Fitting a two-helix minibinder to a Hymenobacter DUF4142 protein

The site poses a problem of mixed chemistry: a target helix presents nonpolar proline and leucine alongside glutamines, threonines and a histidine. A binder has to cover the greasy surface without stranding polar groups that would otherwise bond to water. The target is a DUF4142 domain-containing protein from Hymenobacter, and the binder has 68 residues. All structures and binding changes here come from a computational model, and none is measured.

Target sequence: MKTSFLTLTYVTALVAMSACSQDNTATTDTAAENVSNTDSGPMTMHVPDTSNTDVTTAAEARTAPPMLNGSTITGKDFVLKADQGGHNEIGLSKLALEKGVTGDVKAFATKMIDDHTKAGNELKVVAQKKNIALPGEMDPYHKSLYDQMSKMSGKQFEQAYVSQMVKDHQQTVDLLNGEIQAGSDPDVKAWAQKTLPVVQQHTTMAQHNEGMNM

Starting binder: QRSRFSRKELRRRLRRLRSSYIRRFDTLNRNFGKAEDRGDYGKALKIAKQMQRATKSYRRARLSLLAN

Predicted complex (target, then binder):
């Protein structure tokens, strides 16, 4: 058996199509598994040639809100916010799939559901150990966004979705860094440390989709 | 206002820029997955930040070409 475990996980999440075809890793793909190295379909972060006006993305990242950029939320309050954050991304991404997004946006939405479900299940284990009752649902702001975005379609929906995913994930990076820097519970900190690179990857993938649509 | 490149040359430069970026992005993303497989979350985070820088550089370069 090869080191394909991680490859299997990522192929499934990223492409919506697994490249764990017994393979070598990433893989396998036509045949090459164990992933190999190659993870062909999953490199599906294809960039449409269509431009859009994405003038705010980089500037907003540099001027991220001070509160979240220096987040002081730790411990139980962090766990509650992190749980709602995962449900926000899952909910909006399920809406994206229901709206029939295709290509790289579909692959992204599928990865959001898979990765945030996995991270949320891991957080649930930590919360149960700490006797923290999780909200288990989107926060009120994102429920309102869900309702507004439910009335959109086509390119309007896709632009709103990808833009919101950039904003949410930048805020979640700040939240995670706050717990890592100032949190006092080792289990909660460990969850945040494990989760941060995944959320950073998500942020980059959302920005990739925005930039490629320009 | 004069264009730096013809439409044909502009499309060729945009295709080259995109292809180069996609190859870099894909390599970084595979290395990210390998780091996560090993539980090396510090390295995974460094790679994720490298991916972010590559994407920002590509977007800046693309905007510059589109301004032709």
């Amino acid at each position: 058996m090869k080191t394909s475990f991680l490859t299997l996980t990522y192929v499934t999440a990223l492409v919506a199509m697994s490249a764990c075809s017994q393979d070598n890793t990433a893989t396998t793909d036509t045949a090459a598994e164990n992933v190999s190295n190659t993870d062909s379909g999953p490199m599906t972060m294809h960039v449409p040639d269509t431009s859009n006006t994405d003038v705010t993305t980089a500037a907003e990242a540099r001027t991220a809100p001070p509160m979240l950029n220096g987040s002081t939320i730790t411990g139980k309050d962090f766990v509650l916010k992190a749980d709602q954050g995962g449900h926000n991304e899952i909910g909006l991404s399920k809406l994206a799939l229901e709206k029939g997004v295709t290509g790289d946006v579909k692959a992204f939405a599928t990865k959001m559901i898979d990765d945030h479900t996995k991270a949320g299940n891991e957080l649930k284990v930590v919360a149960q150990k700490k006797n923290i009752a999780l909200p288990g649902e989107m926060d009120p702001y994102h429920k309102s966004l869900y309702d507004q975005m439910s009335k959109m379609s086509g390119k309007q929906f896709e632009q709103a979705y990808v833009s919101q995913m950039v904003k949410d994930h930048q805020q979640t990076v700040d939240l995670l860094n706050g717990e890592i820097q100032a949190g006092s519970d080792p289990d909660v900190k460990a969850w945040a440390q494990k989760t941060l690179p995944v959320v950073q990857q998500h942020t980059t993938m959302a920005q990739h989709n925005e930039g490629m649509n320009m | 206002q004069r264009s730096r490149f013809s439409r044909k040359e502009l499309r060729r430069r945009l295709r080259r820029l995109r292809s180069s970026y996609i190859r870099r992005f894909d390599t970084l993303n595979r290395n990210f997955g390998k780091a996560e497989d090993r539980g090396d979350y510090g390295k995974a985070l460094k790679i994720a930040k490298q991916m972010q820088r590559a994407t920002k550089s590509y977007r800046r370069a693309r905007l510059s070409l589109l301004a032709n």

Both binder helices initially lie against the target's stretch from Lys194 to Met214. Each trial makes one or more swaps in the running best, at first the starting binder, and is compared with it.

Q: What is your verdict on D26E+R30Q+R60N: a predicted help, a hindrance, or neither?

A: Neither, really. Binder positions 26 and 30 in the first helix and 60 in the second have no steady target contact before or after. The pose differs, but the starting binder stays the running best.

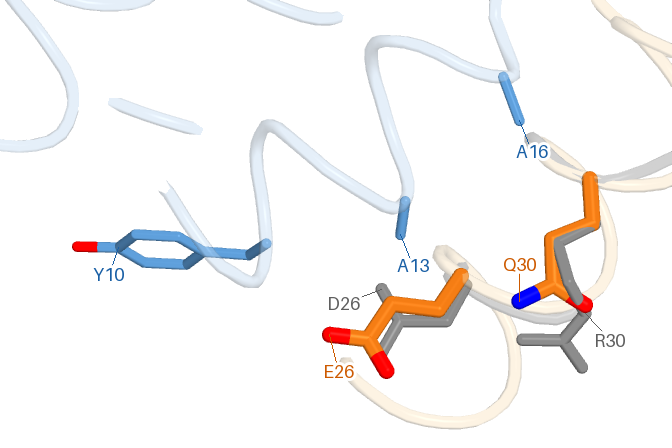
R30Q and D26E near target Tyr10, Ala13 and Ala16, with old side chains gray, new ones orange and target residues blue. Here and below, any dashes link polar atoms that lie close in one sampled model; some don't hold up in repeat predictions, and the text doesn't count them.

Q: Would you expect R30M+F32M+L45V to loosen the binder's hold?

A: Yes, the predicted hold loosens greatly, and the model cannot place the variant with confidence. Binder Arg30 has no steady contact to lose, but Phe32 covers target Pro197 and Gln201, and Leu45 covers target Leu196 and Pro197. Trading a ring for a flexible chain while shortening the leucine may undo the fit around the proline.

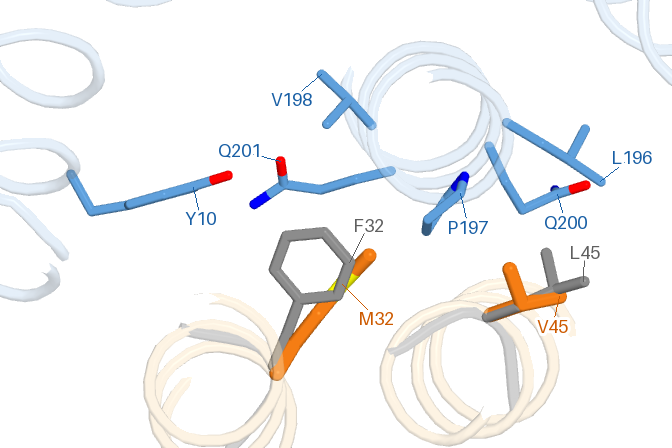
L45V and F32M beside target Leu196, Pro197 and Gln201.

Q: What consequence does E36M have for binding?

A: Predicted binding becomes much stronger. Glu36, in the binder's first helix, only grazes target Val198, whereas methionine packs against both Pro197 and Val198. A nonpolar chain probably suits this patch better than a carboxylate, which is costly to remove from water. As the pose shifts, binder Ile22 gains target Leu14, while binder Tyr21 and Phe25 lose target Met212 and His208, respectively. This variant becomes the running best.

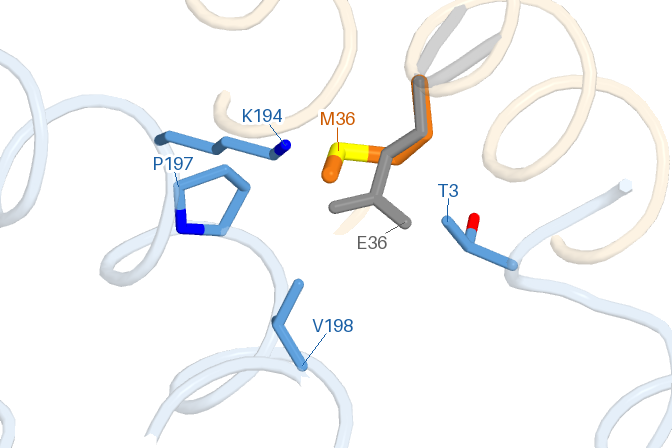
E36M beside target Lys194, Pro197 and Val198.

Q: What does D26L+N29Q+D37Y do to the strength of the complex?

A: It weakens the modelled complex. At binder position 29, the longer glutamine keeps the hydrogen bond to target Gln201 but gives up packing on target Val11. Binder Leu26 merely brushes that valine, Tyr37 finds no steady partner, and Ile22 leaves target Leu14. The added nonpolar groups apparently find little to cover.

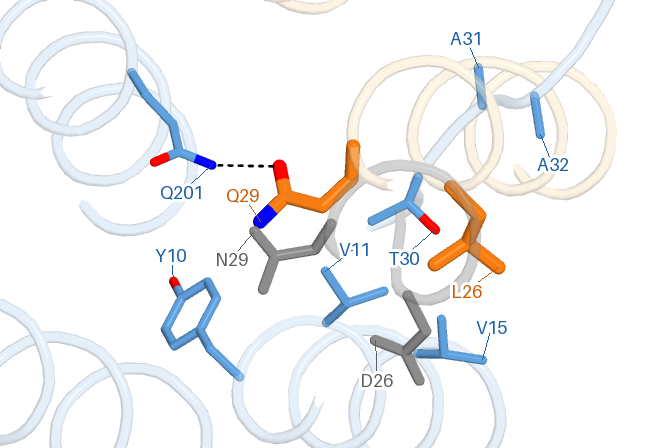
N29Q and D26L near target Val11, Val15 and Gln201.

Q: Is I22L+N31Y+R59K likely to be harmful to binding?

A: No, it is predicted to be beneficial. In the binder's second helix, Arg59 only skims target Gln207 and Gly211, while lysine donates a hydrogen bond to the Gln207 backbone. That may outweigh binder position 22 losing its packing on target Leu14 and Val15, though the swaps are not separated. Binder position 31 has no steady contact either way. All three are carried forward.

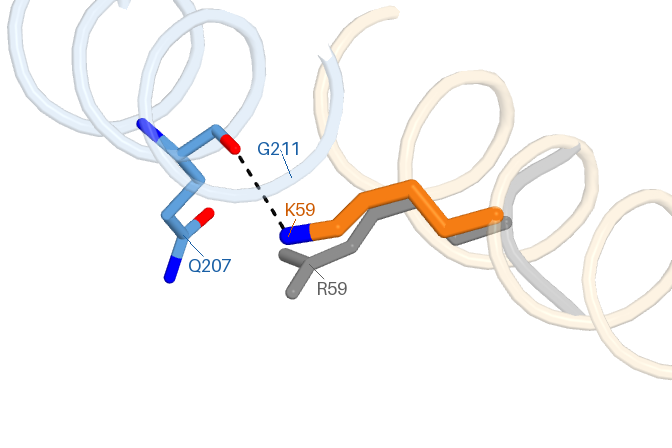
R59K beside target Gln207 and Gly211.

Q: Could you tell me whether D37E improves affinity?

A: No, predicted affinity is steady. Binder Asp37 scarcely reaches target Ser4, and glutamate, with the same charge on a longer chain, has no lasting contact. The running best stands.

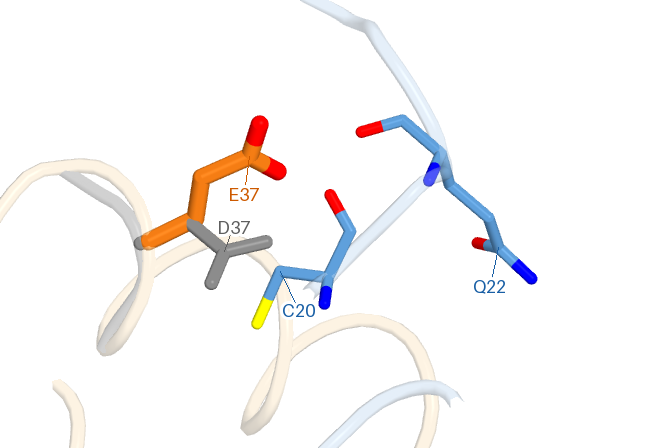
D37E near target Cys20 and Gln22.

Q: Would you call R15K+F25V+K49Q a help, a hindrance, or neither?

A: Neither, in the prediction. Binder Phe25 packs on target Leu14 and Thr204; in a different pose, the smaller valine meets target Phe5 instead, perhaps compensating. Binder position 49 rests on target Gln200 as either lysine or glutamine, and position 15 has no steady partner. Nothing is carried forward.

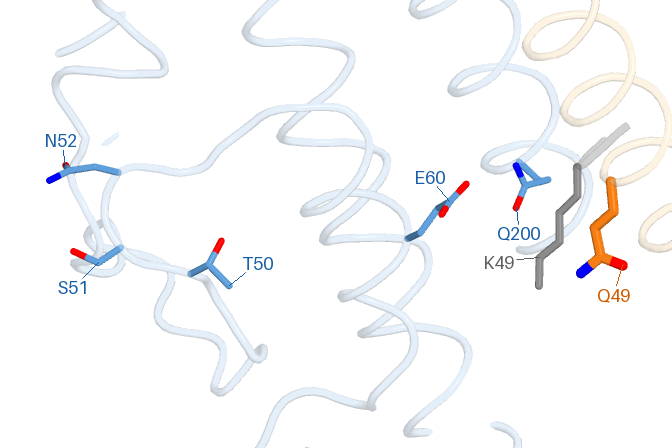
K49Q near target Asn52, Glu60 and Gln200.

Q: Would you expect F25L+N29E+F32V to loosen the hold?

A: No, the computed hold is about the same. Binder position 25 loses its packing, Glu29 lacks asparagine's hydrogen bond to target Gln201, and Val32 keeps Gln201 but no longer covers target Pro197. The pose is different, and these contacts do not explain why the losses cost so little. The running best stays.

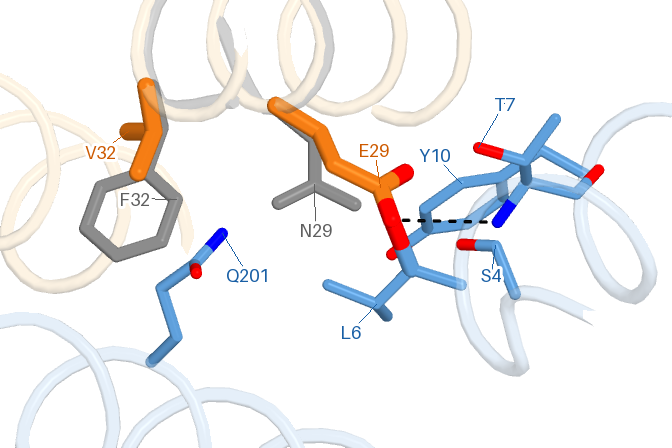
N29E and F32V near target Ser4, Leu6 and Gln201.

Q: What consequence does N29Q+S57W+Y58M have for binding?

A: Predicted binding becomes weaker. Binder Gln29 loses the hydrogen bond to target Gln201, Met58 only grazes the target Met212 that tyrosine covers, and Trp57 hardly reaches target Ala32. New packing by binder Ala48 on target Gln201 and binder Arg62 on target Met214 apparently falls short of repaying this.

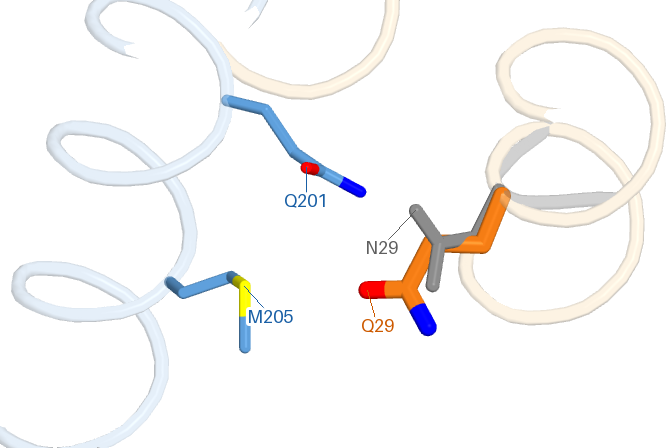
N29Q beside target Gln201 and Met205.

Q: What does R13E do to the strength of the complex?

A: Nothing notable in the model. The swap reverses a charge in the binder's first helix, but neither side chain has a steady target contact, which probably explains the indifference.

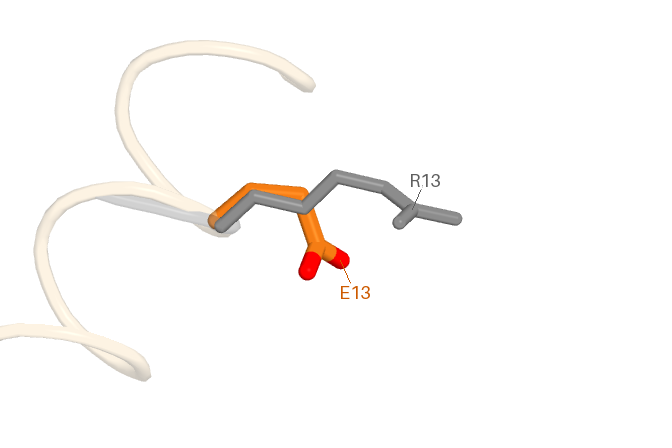
R13E, with no target residue close enough to be drawn.

Q: Is R18E+D26G+A48I likely to be harmful?

A: Yes, the prediction is far worse. Binder Ile48 reaches target Gln201 as well as the Gln200 that alanine covers, but binder Lys49 loses its packing on Gln200, Gln52 its hydrogen bond there, and Tyr21 its packing on target His208. The branched chain may wedge the helices apart. Binder Gly26 also gives up target Val11 and could destabilize its helix, while Glu18 loses only glancing contacts, so the cause is not isolated.

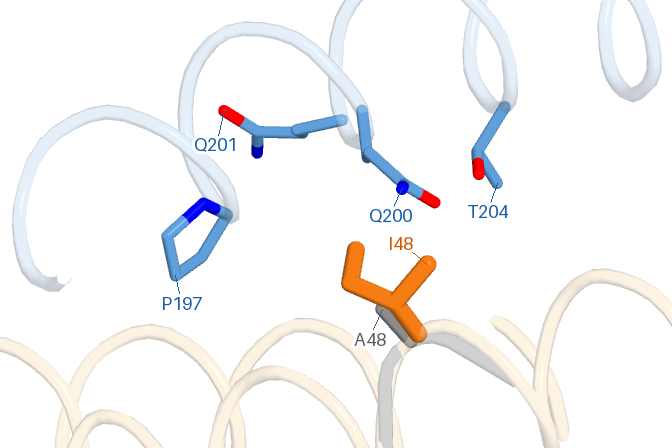
A48I among target Pro197, Gln200, Gln201 and Thr204.

Q: I'd be obliged to know whether S19T+K56L+L66A improves affinity.

A: Yes, predicted affinity improves. Binder Lys56 barely meets target Gln207, whereas leucine packs against it, plausibly covering the carbon portion of its side chain. Binder Lys59 also settles onto Gln207 and adds a hydrogen bond to the backbone of target Glu210. Binder positions 19 and 66 have no steady contacts, though indirect effects remain possible. All three swaps join the running best.

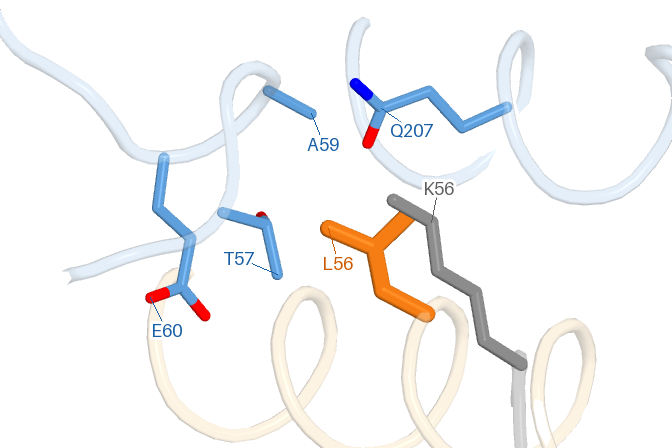
K56L near target Ala59, Glu60 and Gln207.

Q: What is your verdict on D37M+L45N+Q52H?

A: A large predicted hindrance. Binder Gln52 hydrogen-bonds to target Gln200 and Gln207 and packs on Thr204; the more rigid histidine keeps only the Gln207 bond. Binder Asn45 loses target Gln200 and sets a polar amide against Leu196 and Pro197, probably a poor match. Binder Met37 finds no partner, while Leu56 and Lys59 lose their packing on target Gln207, and Lys59 its bond to target Glu210.

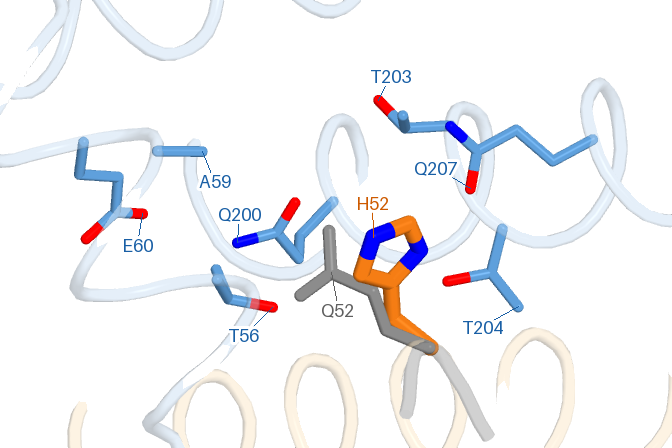
Q52H beside target Gln200, Thr204 and Gln207.

Q: Would you expect K59S to loosen the hold?

A: Yes, the predicted hold loosens. Binder Lys59 lies along target Gln207 and bonds to the backbones of Gln207 and Glu210. Serine, presumably too short, keeps none of this, and binder Tyr41 also slips off target Gln193. As a lone swap, this directly supports the lysine's value.

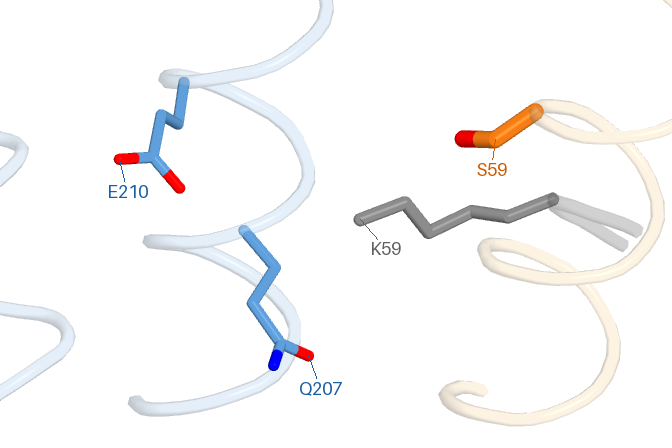
K59S beside target Gln207 and Glu210.

Q: What consequence does T27W+R30H+R60E have for binding?

A: Essentially none is predicted. In a different pose, binder Trp27 packs on target His46, Val47 and Pro48 and bonds to the His46 backbone, where threonine has no steady contact. Binder His30 loses arginine's packing on target Leu8, and position 60 stays free. The new contacts bring no net gain, so the running best remains.

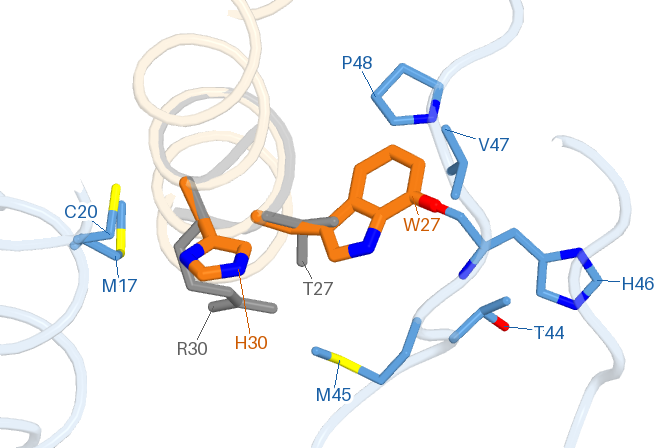
T27W and R30H near target His46, Val47 and Pro48.

Q: What does R24K do to the strength of the complex?

A: Nothing notable, as computed. Binder position 24 keeps its positive charge and still lacks a steady partner. Binder Leu56 comes off target Gln207 in the shifted pose, which cautions against crediting that contact alone for the earlier gain.

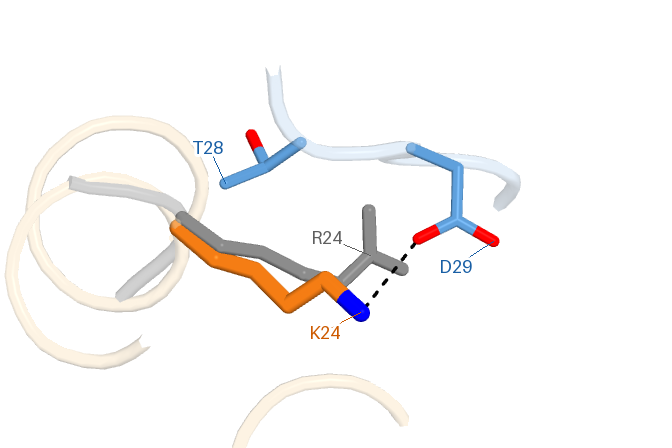
R24K near target Thr28 and Asp29.

Q: Is Y21M+D26S+R60M likely to be harmful?

A: Yes, it is predicted to be very harmful. Binder Tyr21 packs on and hydrogen-bonds to target His208; methionine, lacking ring and hydroxyl, does neither. Binder Ser26 gives up target Val11, and Met60 only brushes target Val55. The binder's second helix also loses contacts with target Thr204 and Gln207. The tyrosine is a plausible main cause, though it is never swapped alone.

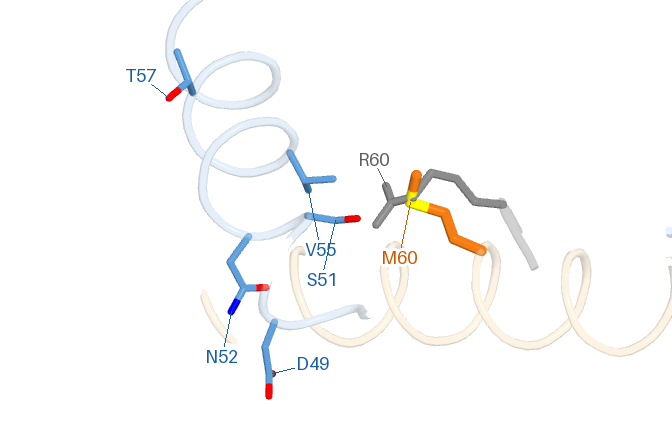
R60M near target Asn52, Val55 and Thr57.

Q: Could you tell me whether T27I+Y41A+R53P improves affinity?

A: No, predicted affinity drops sharply. Binder Ala41 cannot reproduce tyrosine's packing on target Gln193 and Lys194. Binder Pro53 forfeits arginine's salt bridge to target Asp39 and, lacking a backbone NH, may distort the second helix. Binder Ile27 has no steady contact. Binder Gln52, Thr55 and Leu56 all lose packing, which gains by Phe25, Ala48 and Met51 apparently cannot offset.

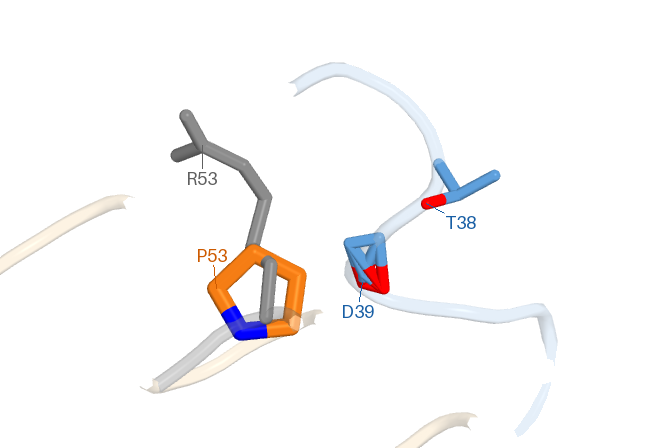
R53P near target Thr38 and Asp39.

The overall best carries S19T+I22L+N31Y+E36M+K56L+R59K+L66A and is predicted to bind far better than the start, with a confidently modelled interface.

Final binder: QRSRFSRKELRRRLRRLRTSYLRRFDTLNRYFGKAMDRGDYGKALKIAKQMQRATLSYKRARLSLAAN

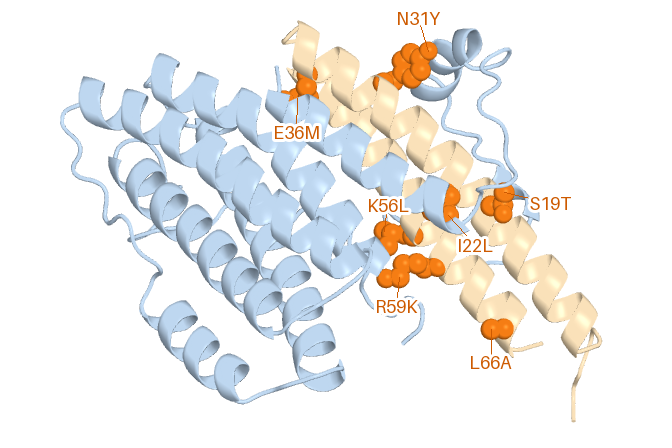
The whole final complex, with the target pale blue, the binder pale orange and side chains that differ from the start as orange spheres.

The predictions favor nonpolar cover around target Pro197 and well-placed hydrogen bonds farther along that helix. Single swaps give the clearest evidence: methionine over glutamate at binder position 36, and a long lysine over serine at 59, reaching the target backbone at Gln207 and Glu210.

Grouped swaps more tentatively favor binder Leu45 on target Leu196 and Pro197, aromatic Tyr41 on target Gln193 and Lys194, and Tyr21 on target His208. They also favor a small residue at binder position 48, a glutamine at 52 bridging target Gln200 and Gln207, leucine at 56 and arginine at 53 facing target Asp39. Binder Phe25, Asn29 and Phe32 contact the target but can be replaced together in a different pose, and positions 13, 24 and 37 tolerate the single swaps tried.

The predictions argue against charge at binder position 36, a shorter or polar residue at 45, bulk at 48, a short side chain at 59, loss of the tyrosines at 21 and 41, and glycine or proline within the binding helices.